# Exploring a minibinder's interface with an I36 family protein

The target is a peptidase inhibitor family I36 protein from Actinomycetes, or possibly one domain of it.

Target sequence: MTKKLHAALVTAAAAAALLAAPGASAQAVADGYDRCPADHYCLFSGLDGTGDIVALQDDTPNLAAVGMDDRAKSDWNRTGYWINLWSDADYTGCMAVTSPGGKGNFFSSFRDFFSSVEIDEPNGMSC

Starting binder sequence: MIRINKDAEKKKDDEIIEVYVGNEVKKMTLKEFEELIKKAMEKGDVRQRNGPEDYIEFDIKLEQ

A model of the two together, with the target as the first chain:
Amino acid sequence: MTKKLHAALVTAAAAAALLAAPGASAQAVADGYDRCPADHYCLFSGLDGTGDIVALQDDTPNLAAVGMDDRAKSDWNRTGYWINLWSDADYTGCMAVTSPGGKGNFFSSFRDFFSSVEIDEPNGMSC
Amino acid sequence: MIRINKDAEKKKDDEIIEVYVGNEVKKMTLKEFEELIKKAMEKGDVRQRNGPEDYIEFDIKLEQ
């Protein structure tokens, strides 16, 4: 209970942490990949897991709804699934992939480029 | 299949990186490789794939 007073910072974390995990509030501003919860696919607005984070467990047809549209520079796939990243919303346009366990920076022109995320087998067009 | 080490994308634009094309190694500056990828993206000829390994993979044909 006493440590949950730290979670009272939830109001400040609401913009950065979509998941209402009890201990997430204090880490919402921390840099680094370790902010990504187990069994989630995470996008980061900075390189090397820095900046804002979104943690996803389901297909996300419009990253703008979670504040990450055309902003992601790195990712970490802590799921067991392949992740398709699409240049346009609604799983359209061209696609990049992150395999299970994949972690790192999107290369150069793939940064700030994606608008939707699909947790599925790779099946799309090249960029 | 084309690969670069994940550390290679962190080099300066004029630094030489190793680009692995199958079993061959090609050397070019990071800037040159960035421009190759950019051109391939404009043509719809490249897909990036990241995994847990220490390299980045690209599905791309290098122009001769």
């Amino acid at each position: 209970m006493t440590k949950k007073l730290h979670a009272a910072l939830v109001t400040a974390a609401a913009a950065a942490a979509l998941l209402a995990a009890p201990g997430a509030s204090a880490q919402a501003v921390a840099d680094g990949y370790d902010r990504c919860p187990a069994d989630h696919y995470c996008l980061f607005s900075g390189l090397d897991g820095t900046g804002d984070i979104v943690a996803l467990q389901d297909d996300t047809p419009n990253l703008a709804a979670v504040g990450m549209d055309d902003r992601a520079k790195s990712d970490w796939n802590r799921t067991g699934y392949w992740i398709n990243l699409w240049s346009d919303a609604d799983y359209t346009g061209c696609m990049a992939v992150t395999s299970p366990g994949g972690k790192g920076n999107f290369f150069s022109s793939f940064r700030d480029f994606f608008s939707s995320v699909e947790i599925d087998e790779p099946n799309g067009m090249s960029c | 299949m084309i690969r670069i080490n994940k550390d290679a994308e962190k080099k300066k634009d004029d630094e030489i990186i190793e680009v692995y094309v199958g079993n061959e190694v090609k050397k070019m500056t990071l800037k040159e490789f960035e421009e190759l990828i950019k051109k391939a993206m404009e043509k719809g000829d490249v897909r990036q794939r990241n995994g847990p390994e220490d390299y980045i993979e690209f599905d791309i044909k290098l122009e001769q």

All structures here were computed rather than measured, so every effect on binding is a prediction.

## 1. E34K

The first candidate put lysine in place of Glu34, which sat in the binder's second helix against the target's Phe107 and Ser108. Predicted binding was improved, making this the current lead. Lys34 touched the same residues, so the gain may have come from reversing the charge rather than from a new contact.

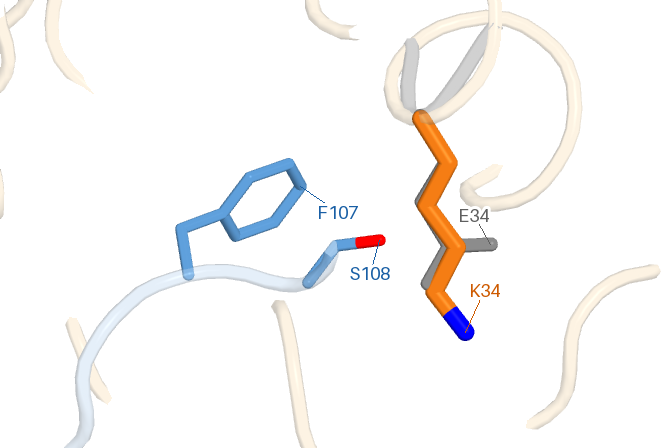
E34K beside target Phe107 and Ser108, with the old side chain in gray, the new one in orange and target residues in blue. Here and below, any dashes link polar atoms that lie close in one sampled model; the text goes by what most predictions agree on, which may be fewer bonds.

## 2. I4V

Ile4, in the binder's first strand, rested against target Phe107 and was shortened to valine. The candidate was expected to be a weaker binder. Val4 made no lasting target contact, and binder Leu30 also lost touch with Phe107. Valine is still hydrophobic, but was probably too short to reach the ring.

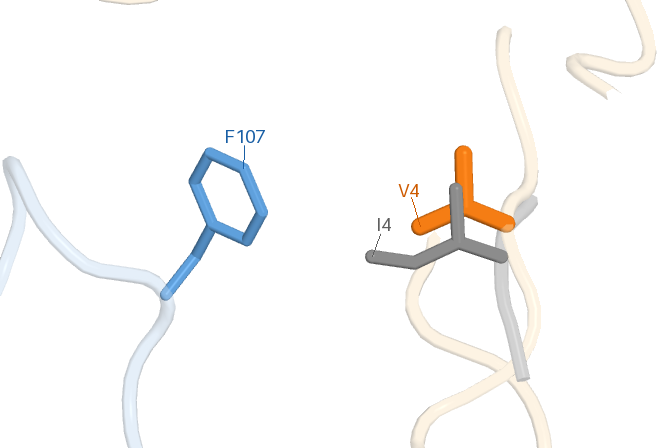
I4V near target Phe107.

## 3. F58A

This change removed the ring of Phe58, which extended from the binder's fifth strand to target Phe107 and Phe110. Predicted binding was greatly reduced. Ala58 reached neither residue, and new contacts from binder Gln48 and Asn50 did not compensate. The missing ring likely left a gap in an aromatic cluster.

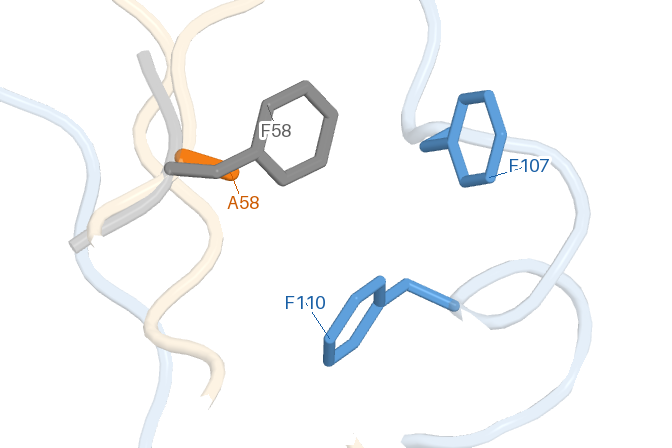
F58A with target Phe107 and Phe110.

## 4. V21I+D45A

Val21, in the binder's second strand, had no stable target contact, while its loop residue Asp45 only grazed target Ser126 and Cys127. With isoleucine and alanine in their places, predicted binding was improved, and both changes joined the current lead.

The contacts stayed the same and do not explain the gain. Better packing within the binder or the removal of a charge at the interface edge could have helped.

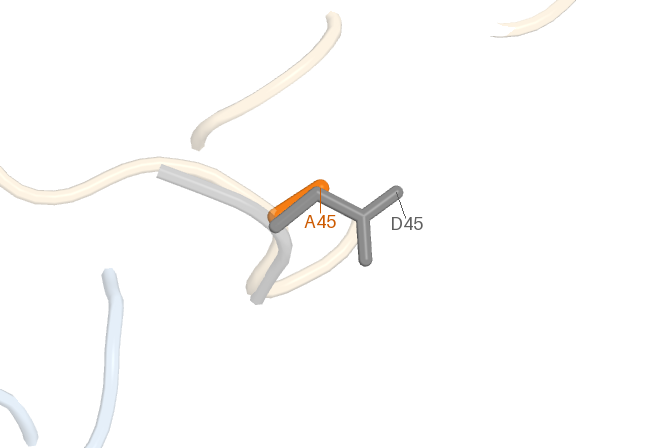
D45A, with no target residue near enough to be drawn.

## 5. Q48H

Histidine replaced Gln48 in the binder's fourth strand. The glutamine had paired its backbone with target Val97, hydrogen-bonded to the backbone of target Phe107 and leaned on Phe110. This candidate was expected to be a weaker binder and was set aside.

His48 kept those interactions and added packing against target Phe106 and Phe107, but binder Arg47 lost a hydrogen bond to the backbone of target Gly124. Fitting the ring may have carried a cost for its neighbor.

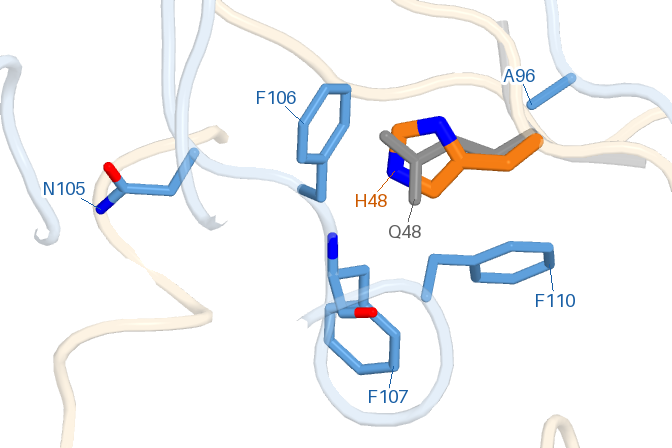
Q48H among target Ala96, Asn105, Phe106, Phe107 and Phe110.

## 6. Q48H+D59E+K61A

The same change at binder Gln48 now came with changes at Asp59, in the fifth strand, and Lys61, in a loop, neither of which had a persistent target contact. The combination was expected to be a stronger binder and became the current lead.

His48 again met target Phe106, Phe107 and Phe110, while Glu59 and Ala61 stayed off the interface. Binder Arg49 gained a hydrogen bond to target Ser99, and binder Asn50 traded one of its bonds to Ser99 for one to the backbone of target Asn105. Since Q48H alone had been unfavorable, one or both of its companions probably helped indirectly.

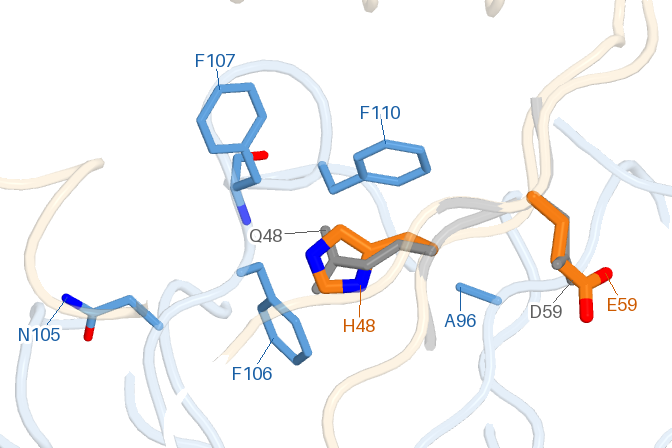
Q48H+D59E, with target residues including Phe106, Phe107 and Phe110.

## 7. E9N+I37L+M41N

Glu9, in the binder's first helix, formed a salt bridge with target Arg111, hydrogen-bonded to Asn105 and touched Phe107. In its second helix, Ile37 met target Phe107, and Met41 lay across target Ser109, Phe110, Phe113 and Cys127. With all three replaced, predicted binding was sharply reduced.

Asn9 made new hydrogen bonds but could not form the salt bridge, Leu37 still met Phe107, and Asn41 only brushed Cys127. Losing the charge pair and losing methionine's hydrophobic reach are both plausible causes.

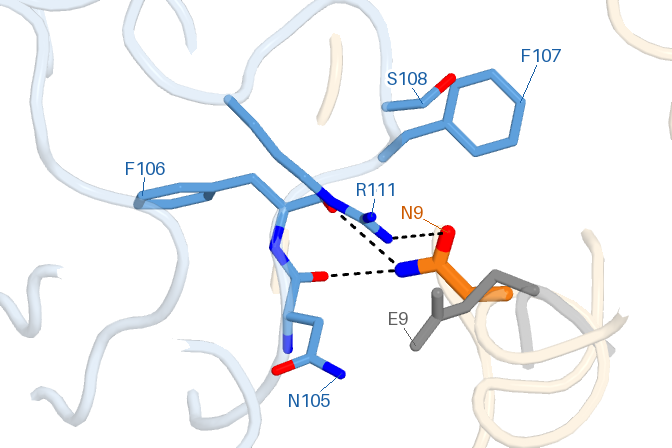
E9N with target Asn105, Phe106, Phe107, Ser108 and Arg111.

## 8. K10F+F33Y+V46L

On the binder's helices, Lys10 formed a salt bridge with target Asp48, and Phe33 touched target Phe107. Its fourth-strand Val46 met target Phe110 and paired backbones with Cys127. Changing all three gave what was expected to be a much weaker binder.

No reliable bound arrangement emerged. Phenylalanine cannot make the salt bridge, and the added hydroxyl at 33 or extra bulk at 46 might also have disturbed the packing.

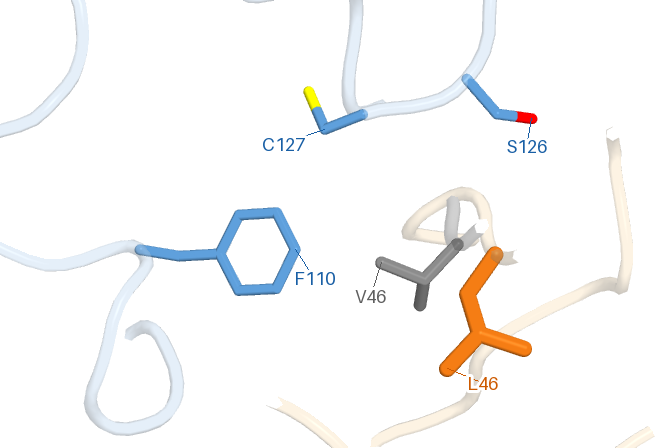
V46L overlaid on the earlier design's pose, near target Phe110, Ser126 and Cys127.

## 9. E9M+M41V

Methionine replaced binder Glu9, the partner of target Asn105 and Arg111, and valine replaced binder Met41 beside target Phe110 and Phe113. Predicted binding was greatly reduced, and the binder could not be placed with confidence. One change removed a charge and the other shortened a hydrophobic side chain, so either could have been responsible.

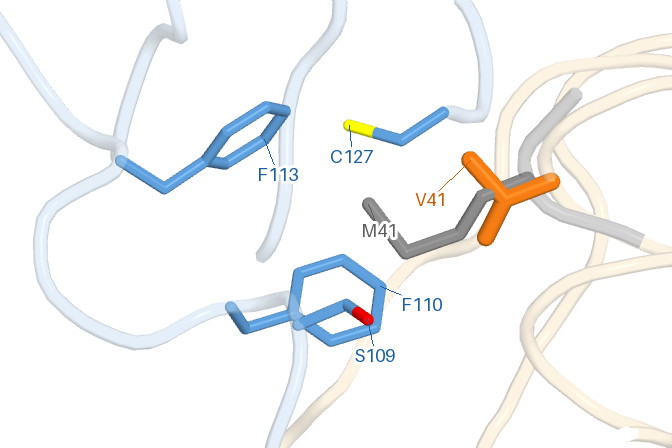
M41V superimposed on the earlier design's pose, with target Ser109, Phe110, Phe113 and Cys127.

## 10. E9L+K34Q+G51A

This candidate altered binder Glu9, paired with target Arg111, and binder Lys34, against target Phe107 and Ser108. It also added a methyl group at the binder's loop residue Gly51, which skimmed target Ser99 and Gly101 through Lys103.

It was expected to be a far weaker binder, and its position on the target was uncertain. Leucine cannot reproduce glutamate's polar interactions, though the other changes may have contributed.

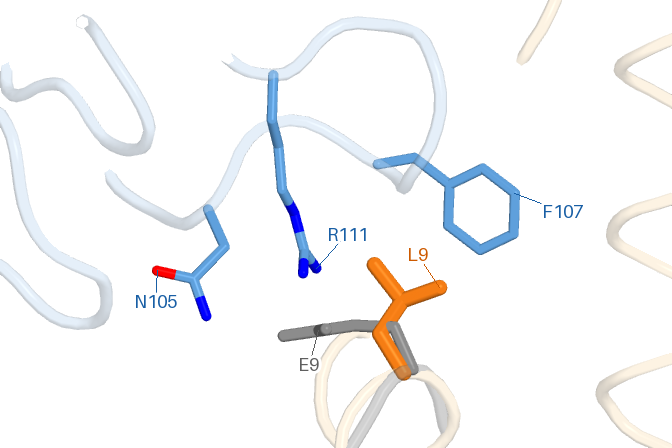
E9L placed on the earlier design's pose, beside target Asn105, Phe107 and Arg111.

## 11. E9Q+K10V+R49E

Neutral residues replaced binder Glu9 and Lys10, the partners of target Arg111 and Asp48. Glutamate replaced the binder's fourth-strand Arg49, which lay against target Trp82 and Val97 and hydrogen-bonded to Ser99.

Predicted binding was severely reduced, with no dependable model of the complex. Removing both salt bridges while reversing another charge probably spoiled the electrostatic match.

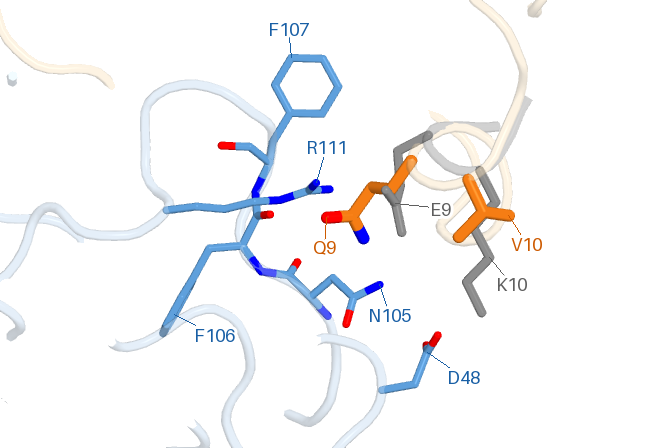
E9Q+K10V overlaid on the earlier design's pose, with target residues including Asp48, Asn105 and Arg111.

## 12. K34Y

Binder Lys34, next to target Phe107 and Ser108, became tyrosine. The result was expected to be a much weaker binder. Tyr34 kept only the Phe107 contact. Elsewhere, binder Lys10 lost its salt bridge, Leu30 came off target Phe107, and binder Glu9 exchanged its hydrogen bond to target Asn105 for one to the Ser108 backbone. The bulky ring may have shifted how both helices sat.

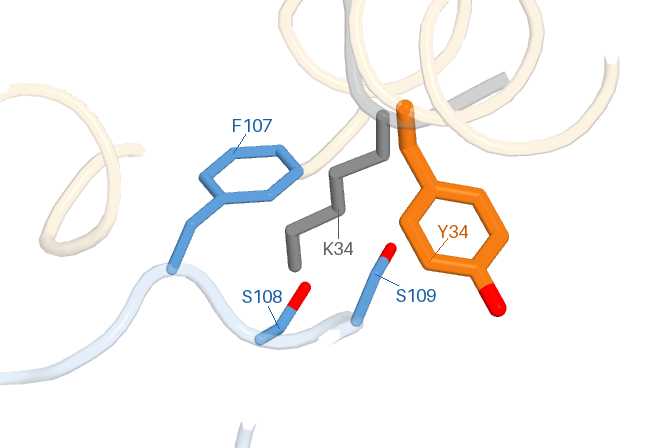
K34Y beside target Phe107, Ser108 and Ser109.

## 13. L30Y

Tyrosine next replaced Leu30, another residue of the binder's second helix that touched target Phe107. Predicted binding was reduced. Tyr30 still reached Phe107, but binder Glu9 no longer did, suggesting that the larger side chain distorted the pocket around that ring.

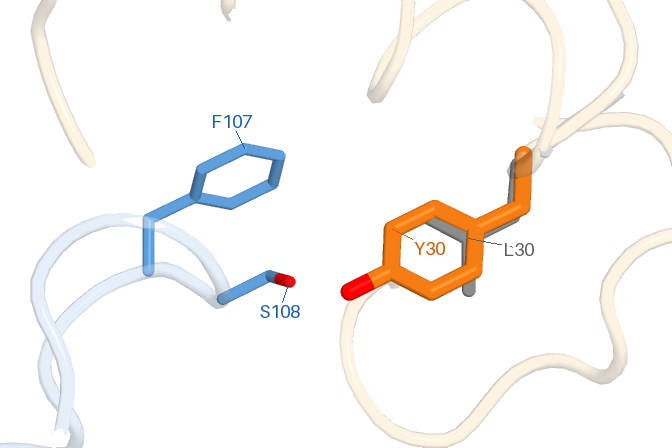
L30Y near target Phe107 and Ser108.

## 14. I4H

Histidine took the place of binder Ile4 against target Phe107. Predicted binding was strongly reduced. His4 kept the contact, but binder Leu30 lost its own, and the hydrogen bonds gained in candidate 6 disappeared. Together with I4V, this suggests that the position needs both reach and a nonpolar surface.

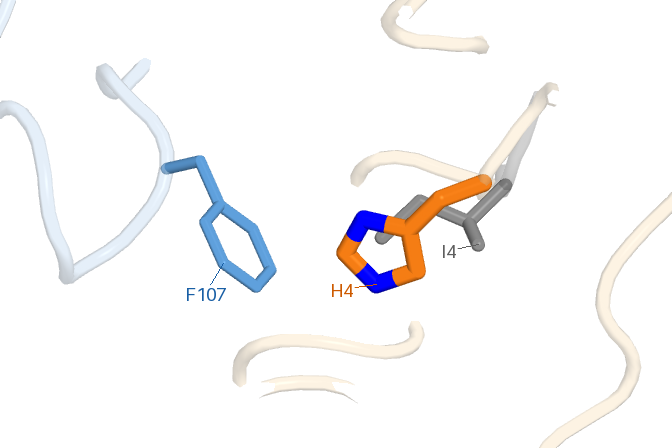
I4H next to target Phe107.

## 15. K6D+F58N

Lys6, in the binder's first helix, hydrogen-bonded to the backbone of target Lys103, while binder Phe58 rested on target Phe107. With aspartate and asparagine there, the candidate was expected to be a far weaker binder.

It had no convincing placement on the target. Aspartate cannot donate lysine's hydrogen bond, and F58A had already suggested that losing the ring was costly.

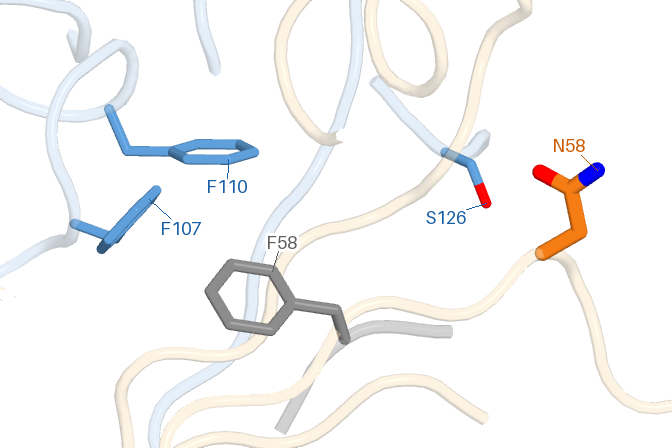
F58N superimposed on the earlier design's pose, with target Phe107, Phe110 and Ser126.

## 16. G51E

Binder Gly51, in light contact with target Ser99 and Gly101 through Lys103, became glutamate. Predicted binding was greatly reduced.

Glu51 gained a hydrogen bond to Ser99 and a backbone pairing with Lys103, but binder Arg49 and Asn50 lost the bonds they had acquired in candidate 6. Glycine permits backbone shapes that other residues resist, so the new contacts may have come at the price of a strained loop.

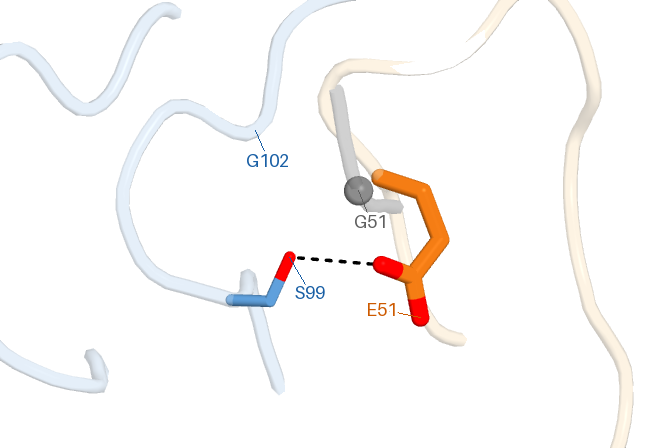
G51E with target Ser99 and Gly102.

## 17. E9M+F33M+F58A

Binder Glu9, Phe33 and Phe58 all bordered target Phe107, with Glu9 also holding target Asn105 and Arg111. After their replacement, the candidate was expected to be a much weaker binder. Its contacts could not be assigned reliably, but removing two rings and a charge probably dismantled much of the pocket.

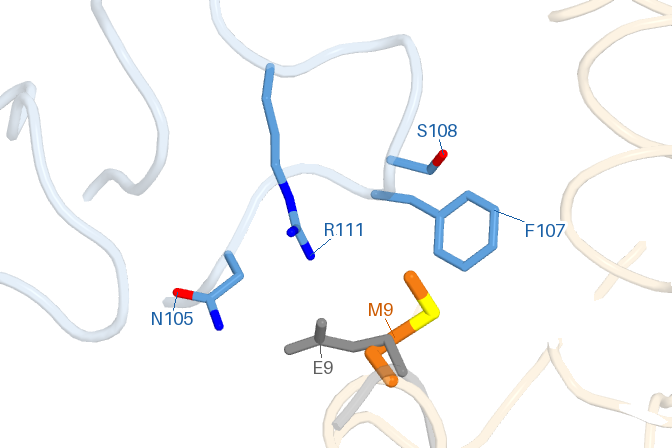
E9M placed on the earlier design's pose, near target Asn105, Phe107, Ser108 and Arg111.

## 18. E9K+K10I+V46P

These changes affected binder Glu9 and Lys10, bridged to target Arg111 and Asp48, and binder Val46, whose backbone paired with target Cys127. Predicted binding was sharply reduced, and no trustworthy complex emerged.

Lys9 might repel Arg111, and Ile10 cannot form a salt bridge. Proline lacks a backbone amide hydrogen and could also have disrupted the strand.

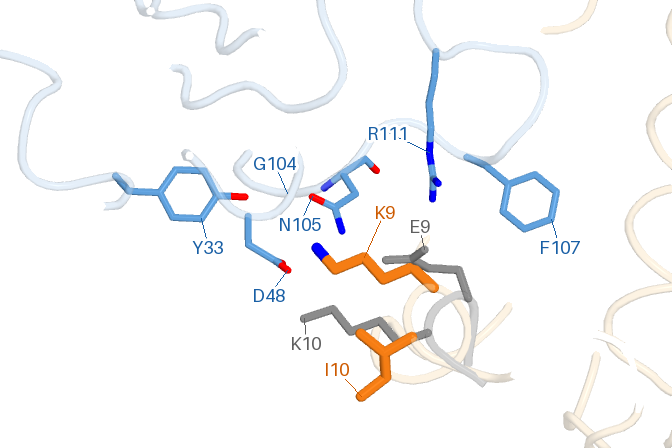
E9K+K10I overlaid on the earlier design's pose, with target residues including Asp48, Phe107 and Arg111.

## 19. K38L+N50E+G51Q

Lys38, in the binder's second helix, only brushed target Ser109. Binder Asn50 paired backbones with target Val97 and Ser99 and bonded to the Asn105 backbone, while binder Gly51 skimmed the surface nearby. With all three changed, predicted binding was greatly reduced.

The bound geometry was too uncertain to interpret. Replacing glycine may have hurt, as in G51E, but the other changes cannot be excluded.

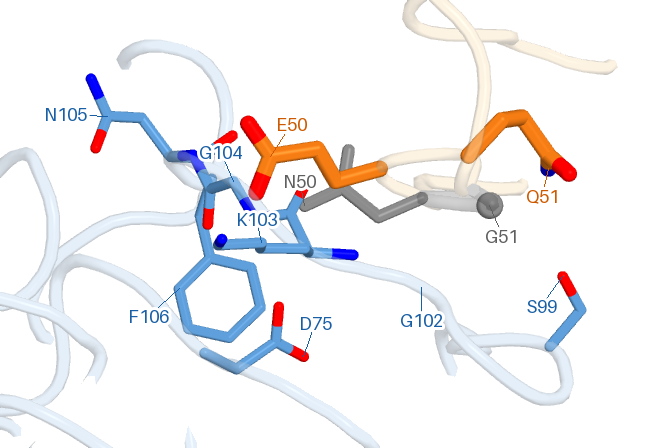
N50E+G51Q superimposed on the earlier design's pose, with target residues including Asp75, Ser99, Lys103 and Asn105.

## The resulting design and what the target favors

Candidate 6 was the best overall, carrying V21I+E34K+D45A+Q48H+D59E+K61A. Its interface was modeled with confidence, and it was expected to be a much stronger binder than the starting design.

Final binder sequence: MIRINKDAEKKKDDEIIEVYIGNEVKKMTLKEFKELIKKAMEKGAVRHRNGPEDYIEFEIALEQ

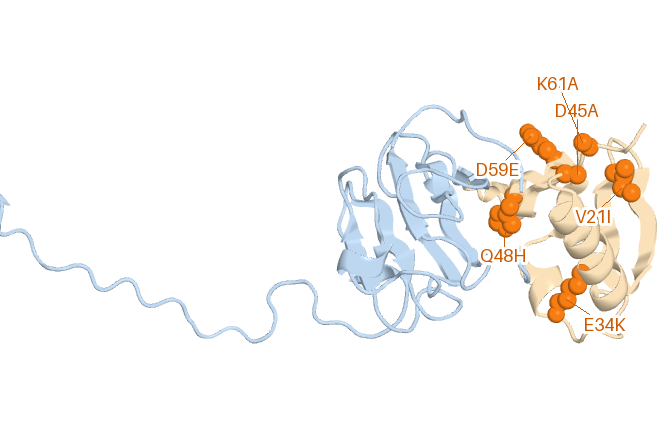
The final complex, with the target in pale blue, the binder in pale orange and side chains that differ from the start as orange spheres.

Above all, the predictions favor a snug hydrophobic pocket around target Phe107, built from binder Ile4, Leu30, Phe33, Ile37 and Phe58. Single changes support isoleucine at 4, leucine over tyrosine at 30 and a large ring at 58. At the rim, position 34 favors lysine over glutamate or tyrosine. The binder's long, nonpolar Met41 extends the packing to target Phe110 and Phe113.

They also favor complementary charges, with binder Glu9 facing target Arg111 and binder Lys10 facing target Asp48, although these positions, like Met41, were changed only in combinations. Binder residues 46 to 50 supply a strand whose backbone pairs with target Cys127, Val97 and Ser99, best followed by glycine at 51. Histidine at binder position 48 was favored only alongside D59E+K61A.

The predictions argue against shrinking or crowding the pocket, making it polar, removing the salt bridges or replacing the loop glycine, even when a change offers an extra hydrogen bond.